The binder covered a surface of a Chryseobacterium LytR/AlgR family response regulator transcription factor made up of β-strands and their neighbouring helices and loops, where hydrophobic side chains lay among polar and charged ones. The binder was an antibody Fv. All structures and binding effects described here came from computation, and none was measured.

Target sequence: MNRKVFIQEIVYFESRGNDVKMVLASSESIISKSTITDVEALLSGKNFVRIHRSFIINAQFVTAFNSNEVLLGIHHIPVGRSYKNEFNAFVTRISKGSVN

Starting Fv: VH: QVQLQQSGGGSVKPGGSLKLSCSASGFTVSSYYMSWVRQTPEKRLEWVASMNMLGVAYYPDTVKGRFTISRDTVKNIVYLQMSSLRSEDTAMYYCVRHGISSSYWGQGTTVTVSS VL: DVLLTQTPLSLPVSLGEQASISCRSSQSLEYENGNTLLEWYLQKPGQSPKLLIYKTSNRASGVPDRFSGSGSGTDFTLKISRVEAEDLGIYYCFQNEVRHSTFGGGTKLEIK

Folding the sequences together gives this model.
């Protein structure tokens, strides 16, 4: 990949084996050679959360959610059963840290 | 019981400003995608502002630079600051909490912009 | 930006008749798993809009089964199998693309 991608353009990551698919706000998709676990570590401390064995989402794009699923505008991403507690903790942390 | 109670509307001359308030109960405003939607006298619904869980705001070009969505997570209130108002901003303004299988709307607040 | 075009603008019907309302988007609303995130709202006289249909075809809680939504891609339809007086009002389709949300122009359902 020879294009600069700003992190705020990335809506979510999807695992593709030894590759990840990056879905951008422009509707573009970019394949990068990396594992989803390595991407998760790289994004530590940012507004991304792994909500499924195959998905990392950018909280900036969340438009609705419940315990089973997250909507990122037109994108629908499931919450994996082993990720529900982590997702709930993330939502709680974001809510408490937001003061205007 | 989820409720959205709106206030702050009224009449103002072109070029004027108003600040609308939306007091939420039964949920925390910072946990949801919140928006302002207006209904014109012609009964068109128009999205005019939204704020995500992180506090990032979005606006259509028609109001960008004139309207500002904000929130107070302690008081649990969402605001719409409107400035440089024009006659075409005359509408009923609704505060909206979005969800997957549900949507909650405030009672609406009338804004009238006329000479 | 996604534009939603509703037809017809006014829909006179007799009680007990079927009604059908169309919403067309300027861009496809499909995503990877085939689900489409179009919503329908009903605004009854003197009330705020209320969610009727979500994810194209799912009825919100308390919505009678005479209401059904369908469609995919760019073409969506709301049907009322037997119109009742309480169904009068203005119907709107809606989509939410994170940075820009859009309503259709509305369809007024009225009795002949």
């Amino acid at each position: 990949m020879n294009r600069k991608v700003f992190i705020q353009e990335i809506v979510y990551f999807e695992s593709r084996g030894n590759d990840v698919k990056m879905v951008l706000a422009s509707s573009e998709s970019i394949i990068s050679k990396s594992t989803i676990t390595d991407v998760e570590a790289l994004l530590s401390g940012k507004n991304f959360v792994r909500i499924h064995r195959s998905f990392i989402i950018n909280a900036q794009f969340v438009t609705a959610f419940n315990s089973n699923e997250v909507l990122l505008g037109i994108h629908h991403i499931p919450v994996g059963r082993s990720y529900k507690n982590e997702f709930n903790a993330f939502v709680t942390r974001i809510s408490k840290g937001s003061v205007n | 019981q989820v409720q959205l109670q709106q206030s702050g509307g009224g009449s103002v001359k072109p070029g004027g400003s108003l600040k609308l308030s939306c007091s939420a109960s039964g949920f925390t405003v910072s946990s949801y995608y919140m928006s302002w939607v207006r209904q014109t006298p012609e009964k068109r619904l128009e999205w005019v502002a939204s704020m995500n869980m992180l506090g990032v705001a979005y606006y259509p070009d028609t109001v960008k630079g004139r309207f500002t969505i904000s929130r107070d997570t302690v008081k649990n209130i969402v605001y719409l600051q409107m400035s440089s108002l024009r006659s075409e901003d005359t509408a009923m303004y609704y505060c909206v909490r979005h969800g997957i299988s549900s949507s909650y709307w405030g009672q609406g607040t009338t804004v009238t912009v006329s000479s | 930006d996604v534009l939603l075009t509703q037809t017809p603008l006014s829909l006179p019907v007799s009680l007990g008749e079927q009604a059908s309302i169309s919403c067309r988007s300027s861009q496809s609303l499909e995503y990877e798993n085939g689900n489409t995130l179009l919503e329908w709202y009903l605004q009854k006289p003197g009330q705020s809009p209320k969610l009727l249909i979500y994810k194209t075809s799912n009825r919100a809680s308390g919505v009678p089964d005479r209401f059904s939504g369908s469609g995919s891609g760019t073409d969506f339809t709301l049907k009322i199998s037997r119109v009742e007086a309480e169904d009068l009002g203005i119907y709107y389709c809606f989509q939410n693309e994170v940075r820009h949300s859009t309503f259709g122009g509305g369809t007024k359902l009225e009795i002949k």

Numbering is sequential along each chain. Binder residues are marked VH or VL, and unmarked residues belong to the target.

In the starting model, VH M53 and VH L54 of CDR-H2 lay against a patch including A59, V62 and I94, while VH I100 of CDR-H3 covered A64, F65, N66, E69 and L71. Both VH Y33 and VL N96 met T63. CDR-L3 also reached F61, CDR-L1 lay along I74 to H76, and salt bridges joined VL E32 to K21 and VL K55 to E69. Each design was made from the best so far, the incumbent, and compared with it.

Under the VH Y58K/VL N96Q/VL R99G variant, interaction with the target was predicted to be disfavoured. VH Y58 had grazed Q60, VL N96 had rested on T63, and VL R99 on F61. Glycine left no side chain to meet F61, but the variant could not be placed reliably on the target, so the loss could not be traced to any contact.

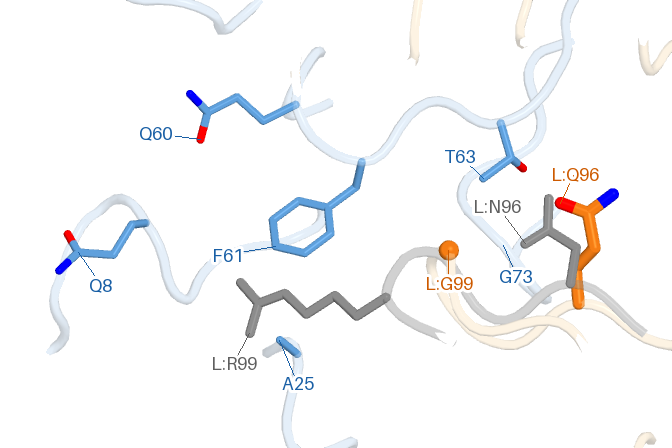
VL N96Q and VL R99G near Q60, F61 and T63, with old side chains gray, new ones orange and target residues blue. The close-ups each come from a single predicted structure, whose polar contacts are dashed; some don't hold up in repeat predictions, and the text doesn't count them.

VH Y58S/VH H98S/VL L37M was a heavy loser in predicted binding. The serines replaced rings that had only brushed Q60 and T63, and a flexible methionine replaced the leucine seated on L71 and I74. No dependable binding mode emerged. The rings may have supported the binding loops, although no mutation was tested separately.

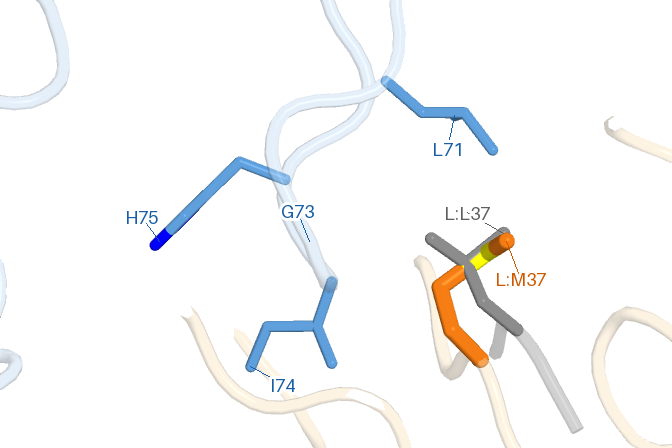
VL L37M beside L71, G73, I74 and H75.

In the VL N96Q variant, the modelled interaction with the target was strengthened. Glutamine kept the amide, added a methylene and still lay against T63. Elsewhere, VH Y32 gained contact with F65 as VH M53 lost it, VL V98 left T63, and VL R99 left F61. This suggested some resettling of the interface but did not clearly explain the gain. The design became the incumbent.

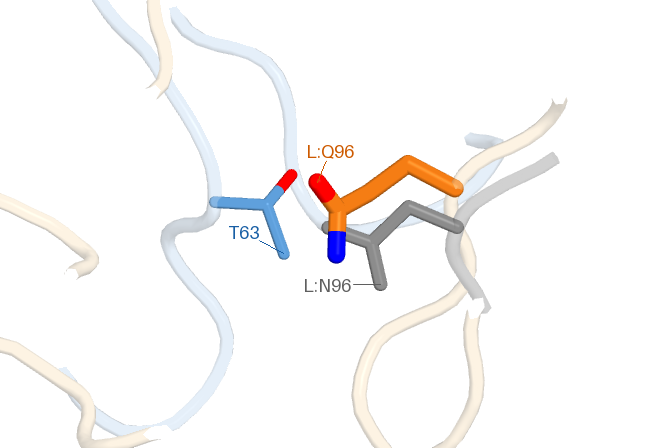
VL N96Q next to T63.

With VH N52T/VL E97Q, interaction with the target was predicted to be favoured. VH N52 had hydrogen-bonded to the Q60 backbone, whereas threonine both bonded to Q60 and packed against it. VL E97 had skimmed T63, G73 and I74, and its neutral replacement settled on I74, plausibly because an amide is easier than a charge to place beside a hydrocarbon. Neither mutation could be credited alone, and both were carried forward.

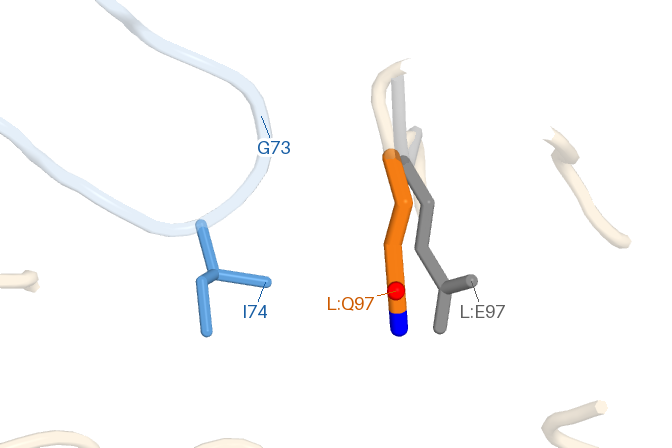
VL E97Q alongside G73 and I74.

VH V56A was a loser for computed binding. The CDR-H2 valine had rested against Q60, which alanine scarcely reached, and VH M53 also lost contact with A59. As the only mutation, it suggested that the valine's methyl groups supplied useful packing, even against a polar residue.

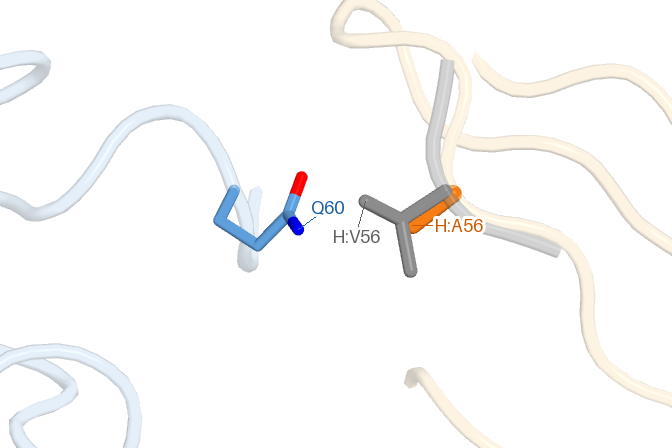
VH V56A facing Q60.

In the VH L54M/VH Y58S variant, the predicted interaction was greatly weakened. Methionine met N47, A59, Q60 and I94 just as leucine had, while serine gave up the tyrosine's marginal contact with Q60. Contacts elsewhere were both gained and lost, leaving the size of the drop unexplained. VH Y58S had now appeared in two large losses, which cast suspicion on it without isolating it.

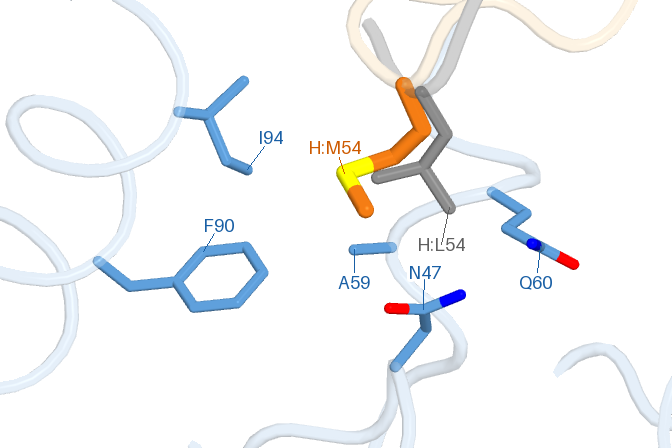
VH L54M among N47, A59, Q60 and I94.

Under VH Y33L/VL Y31F, binding was predicted to be strongly disfavoured. The new side chains kept their predecessors' partners, T63 and I74 respectively. However, packing was lost between VH Y32 and F65, VH T52 and Q60, and VH M53 and A59, although VH M53 regained F65. One possibility was that the VH Y33 ring helped to position its neighbours.

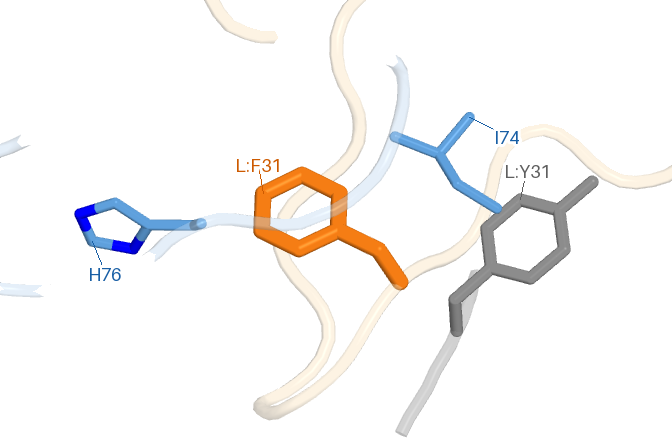
VL Y31F near I74 and H76.

VL Y31W/VL N33Y/VL Q97T was roughly neutral for predicted binding. VL W31 exchanged I74 for Y12, H75 and H76, with a hydrogen bond to the H76 backbone. VL Y33 traded a hydrogen bond to Y12 for one to E14 and lay against E14 and F55, while VL T97 largely withdrew from I74. Gains and losses may have cancelled. The broader aromatic contact brought no net advantage, and the incumbent was retained.

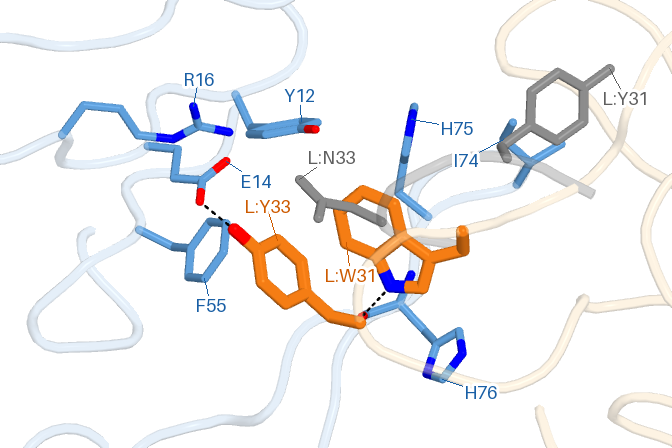
VL Y31W and VL N33Y with Y12, E14, F55 and I74 to H76.

In the VH H98Q variant, the computed interaction was weakened. This CDR-H3 histidine had only brushed T63, and glutamine made similarly faint contact with T63 and A64. The framework hydrogen bond from VH R71 to target S98 disappeared. An indirect effect on loop shape or binding angle therefore seemed more likely than a loss at the mutated site.

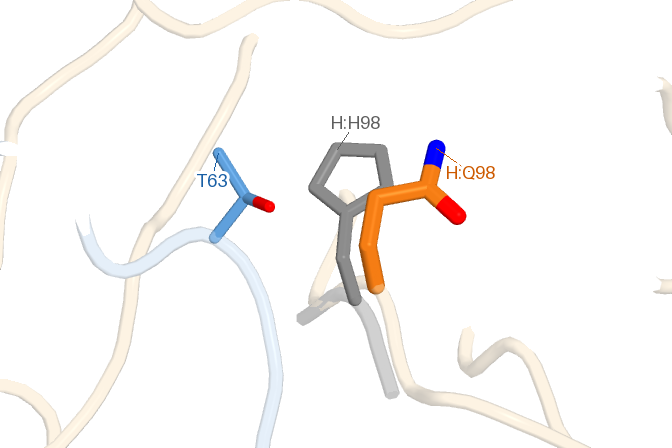
VH H98Q close to T63.

Under VH M53L/VL Y31D/VL R99Y, interaction was predicted to be disfavoured. VH L53 kept V62 and I94 but lacked methionine's reach to A59 and V91. VL Y99 lay on A25 and F61 at the cost of the salt bridge that arginine made with E9 in the incumbent. VL D31 left I74 for H75 and a hydrogen bond to the H76 backbone. The reduced packing and the lost charge pair were both plausible causes.

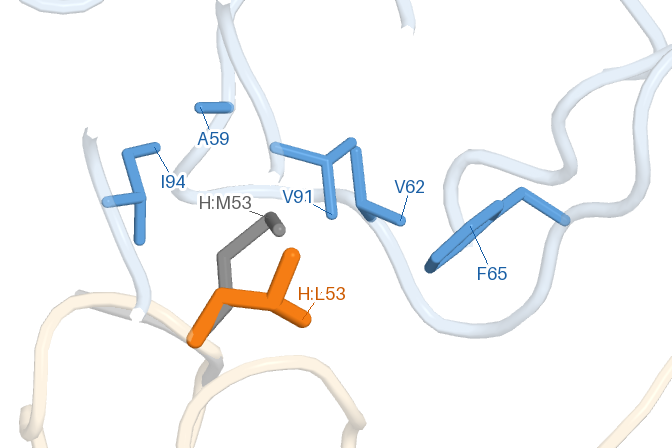
VH M53L amid A59, V62, F65, V91 and I94.

VH Y33D/VH Y58W/VL R99L lost by a wide margin in modelled binding. It put a carboxylate where tyrosine had covered T63, enlarged the ring near Q60 and removed the charge paired with E9. Any of these could have been costly, but the complex was too uncertain for new contacts to be assigned.

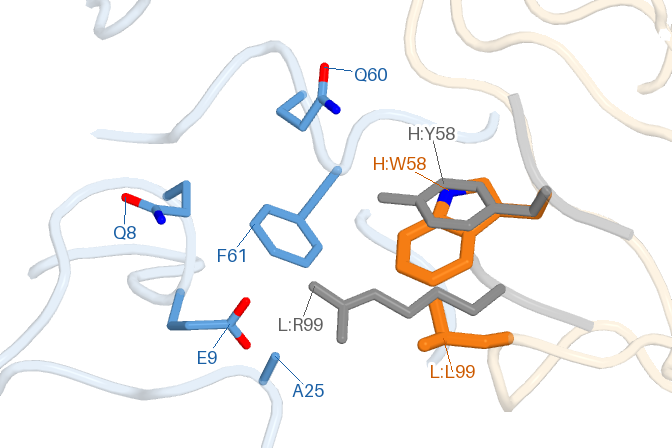
VL R99L and VH Y58W, laid onto the incumbent's pose, near E9, A25, Q60 and F61.

In the VH L54V/VL Y31D/VL V98I variant, the predicted interaction was strengthened. The smaller VH V54 released I94 but retained N47, A59 and Q60. VL D31 replaced tyrosine's packing on I74 with hydrogen bonds to the backbone and side chain of H76, a suitable partner for a carboxylate. VL I98 kept F61 and exchanged T63 for the more hydrophobic A25 and L72. Better chemical matching at the VL sites may have contributed, although VL Y31D had also appeared in a losing design. All three mutations entered the incumbent.

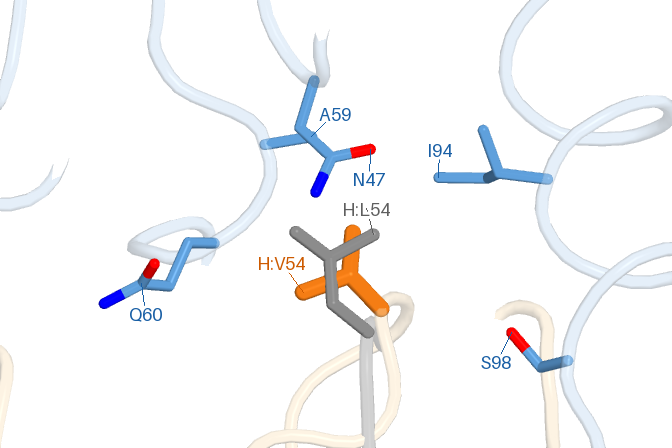
VH L54V beside N47, A59, Q60 and I94.

With VL R99W, interaction with the target was predicted to be disfavoured. Arginine had paired with E9 while lying against F61, and tryptophan gave up both for A25. The hydrogen bond that VH Y58 made to Q60 in the incumbent also vanished. This single mutation suggested that a long, positively charged side chain suited the site better than aromatic bulk.

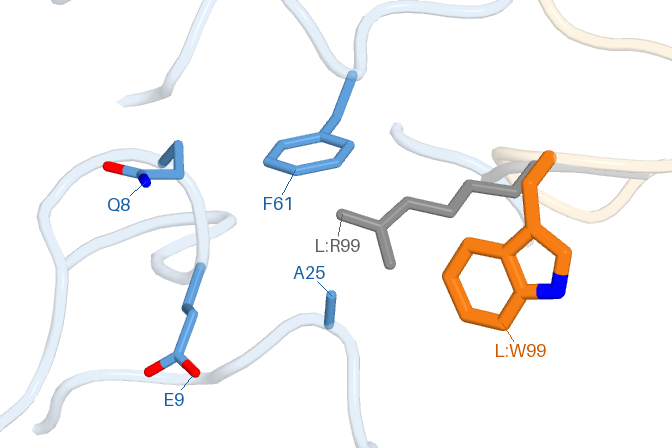
VL R99W near Q8, E9, A25 and F61.

VH G99I/VL T36Y was a loser for predicted binding. VH G99 had grazed A64, and isoleucine did no more than graze A64 and F65. VL T36 had just reached H76, whereas tyrosine found no stable partner. The contacts did not explain the decline, though replacing glycine may have strained CDR-H3.

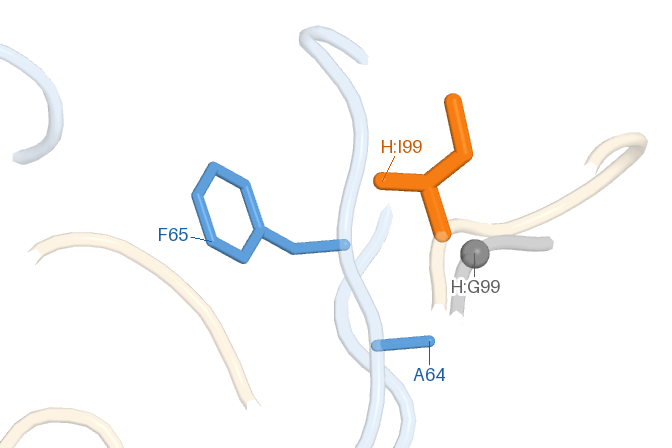
VH G99I next to A64 and F65.

In the VH Y33R/VH I100Y/VL R99Y variant, the modelled interaction was much weakened. VH R33 stayed on T63 and added a hydrogen bond to the V62 backbone, while VH Y100 bonded to E69 but lost isoleucine's contact with A64. VL Y99 again forfeited the E9 salt bridge, and VH Y32 came away from F65. The new hydrogen bonds apparently did not compensate for the altered packing and charge.

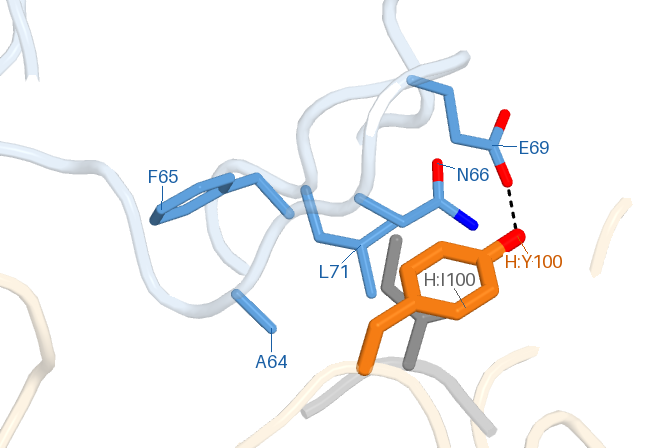
VH I100Y against A64, F65, N66, E69 and L71.

Under VH S30T/VH V56S/VL I98W, binding was predicted to be strongly disfavoured. VH T30 touched S95 and S98 but lacked serine's hydrogen bond to the S95 backbone. VH S56 scarcely reached Q60, echoing the earlier alanine. VL W98 kept A25 and F61 but lost L72, perhaps because its broad ring fitted less well than isoleucine. Each mutation thus removed a contact, and their shares could not be separated.

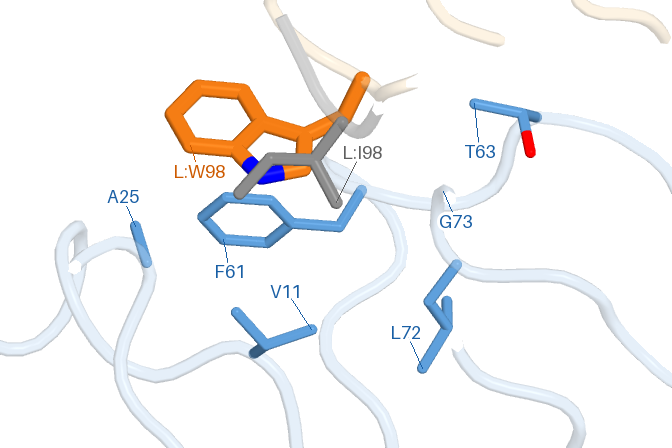
VL I98W among V11, A25, F61 and L72.

VH S30H/VH Y33H/VH V54S was a heavy loser in computed binding. The histidines preserved the contacts with S95 and T63, but VH S54 only skimmed N47, A59 and Q60, where valine had packed. VL I98 also shifted from A25 and L72 to V11. The loss of a hydrophobic side chain at VH 54 was a plausible cause, as was another replacement of VH Y33.

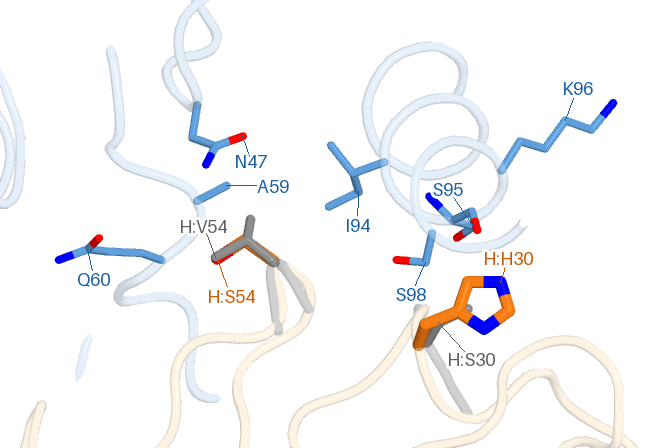
VH V54S and VH S30H near N47, A59, Q60 and S95.

The best design overall was the incumbent established by VH L54V/VL Y31D/VL V98I. Relative to the start, it carried N52T/L54V in VH and Y31D/N96Q/E97Q/V98I in VL. Its predicted binding was far better than that of the starting Fv, and its interface was modelled with confidence.

Final Fv: VH: QVQLQQSGGGSVKPGGSLKLSCSASGFTVSSYYMSWVRQTPEKRLEWVASMTMVGVAYYPDTVKGRFTISRDTVKNIVYLQMSSLRSEDTAMYYCVRHGISSSYWGQGTTVTVSS VL: DVLLTQTPLSLPVSLGEQASISCRSSQSLEDENGNTLLEWYLQKPGQSPKLLIYKTSNRASGVPDRFSGSGSGTDFTLKISRVEAEDLGIYYCFQQQIRHSTFGGGTKLEIK

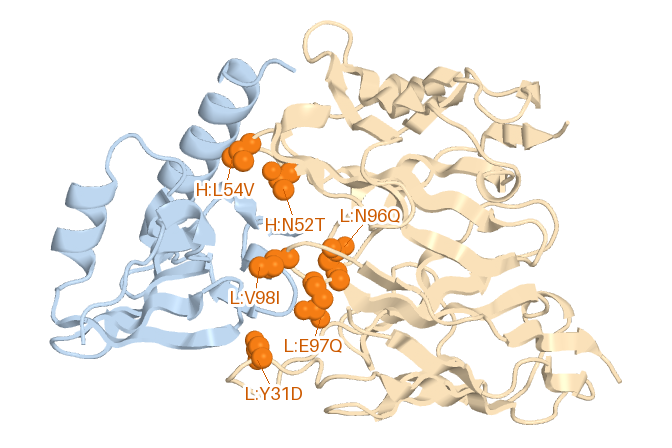
The final complex, with the target pale blue, the binder pale orange and side chains that differ from the start shown as orange spheres.

Taken together, the predictions favoured medium-sized hydrophobic side chains at the main packing sites: methionine at VH 53 against A59, V62, F65 and I94, valines at VH 54 and VH 56 around Q60, isoleucine at VH 100 across A64 to N66 and L71, and isoleucine at VL 98 against A25, F61 and L72. Glutamine was preferred to asparagine at VL 96 beside T63, and VH T52 and VL Q97 were favoured as a pair. The best model also matched the target's polar groups, pairing VL R99 with E9, VL K55 with E69, VL E32 with R16 and K21, VL D31 with H76, VH S30 with S95, and VH R71 with S98.

Single mutations supported only VL Q96, VL R99, VH V56 and VH H98, and the other preferences rested on combined mutations or modelled contacts. The predictions argued against shrinking VH V56, removing the charge at VL 99, or treating VH H98 as dispensable because it made little contact. Every design that replaced VH Y33 or VH Y58 also fared worse, though always with other mutations present. No design that introduced a larger aromatic side chain improved predicted binding, so the models favoured compact aliphatic packing and matched polar partners over added bulk.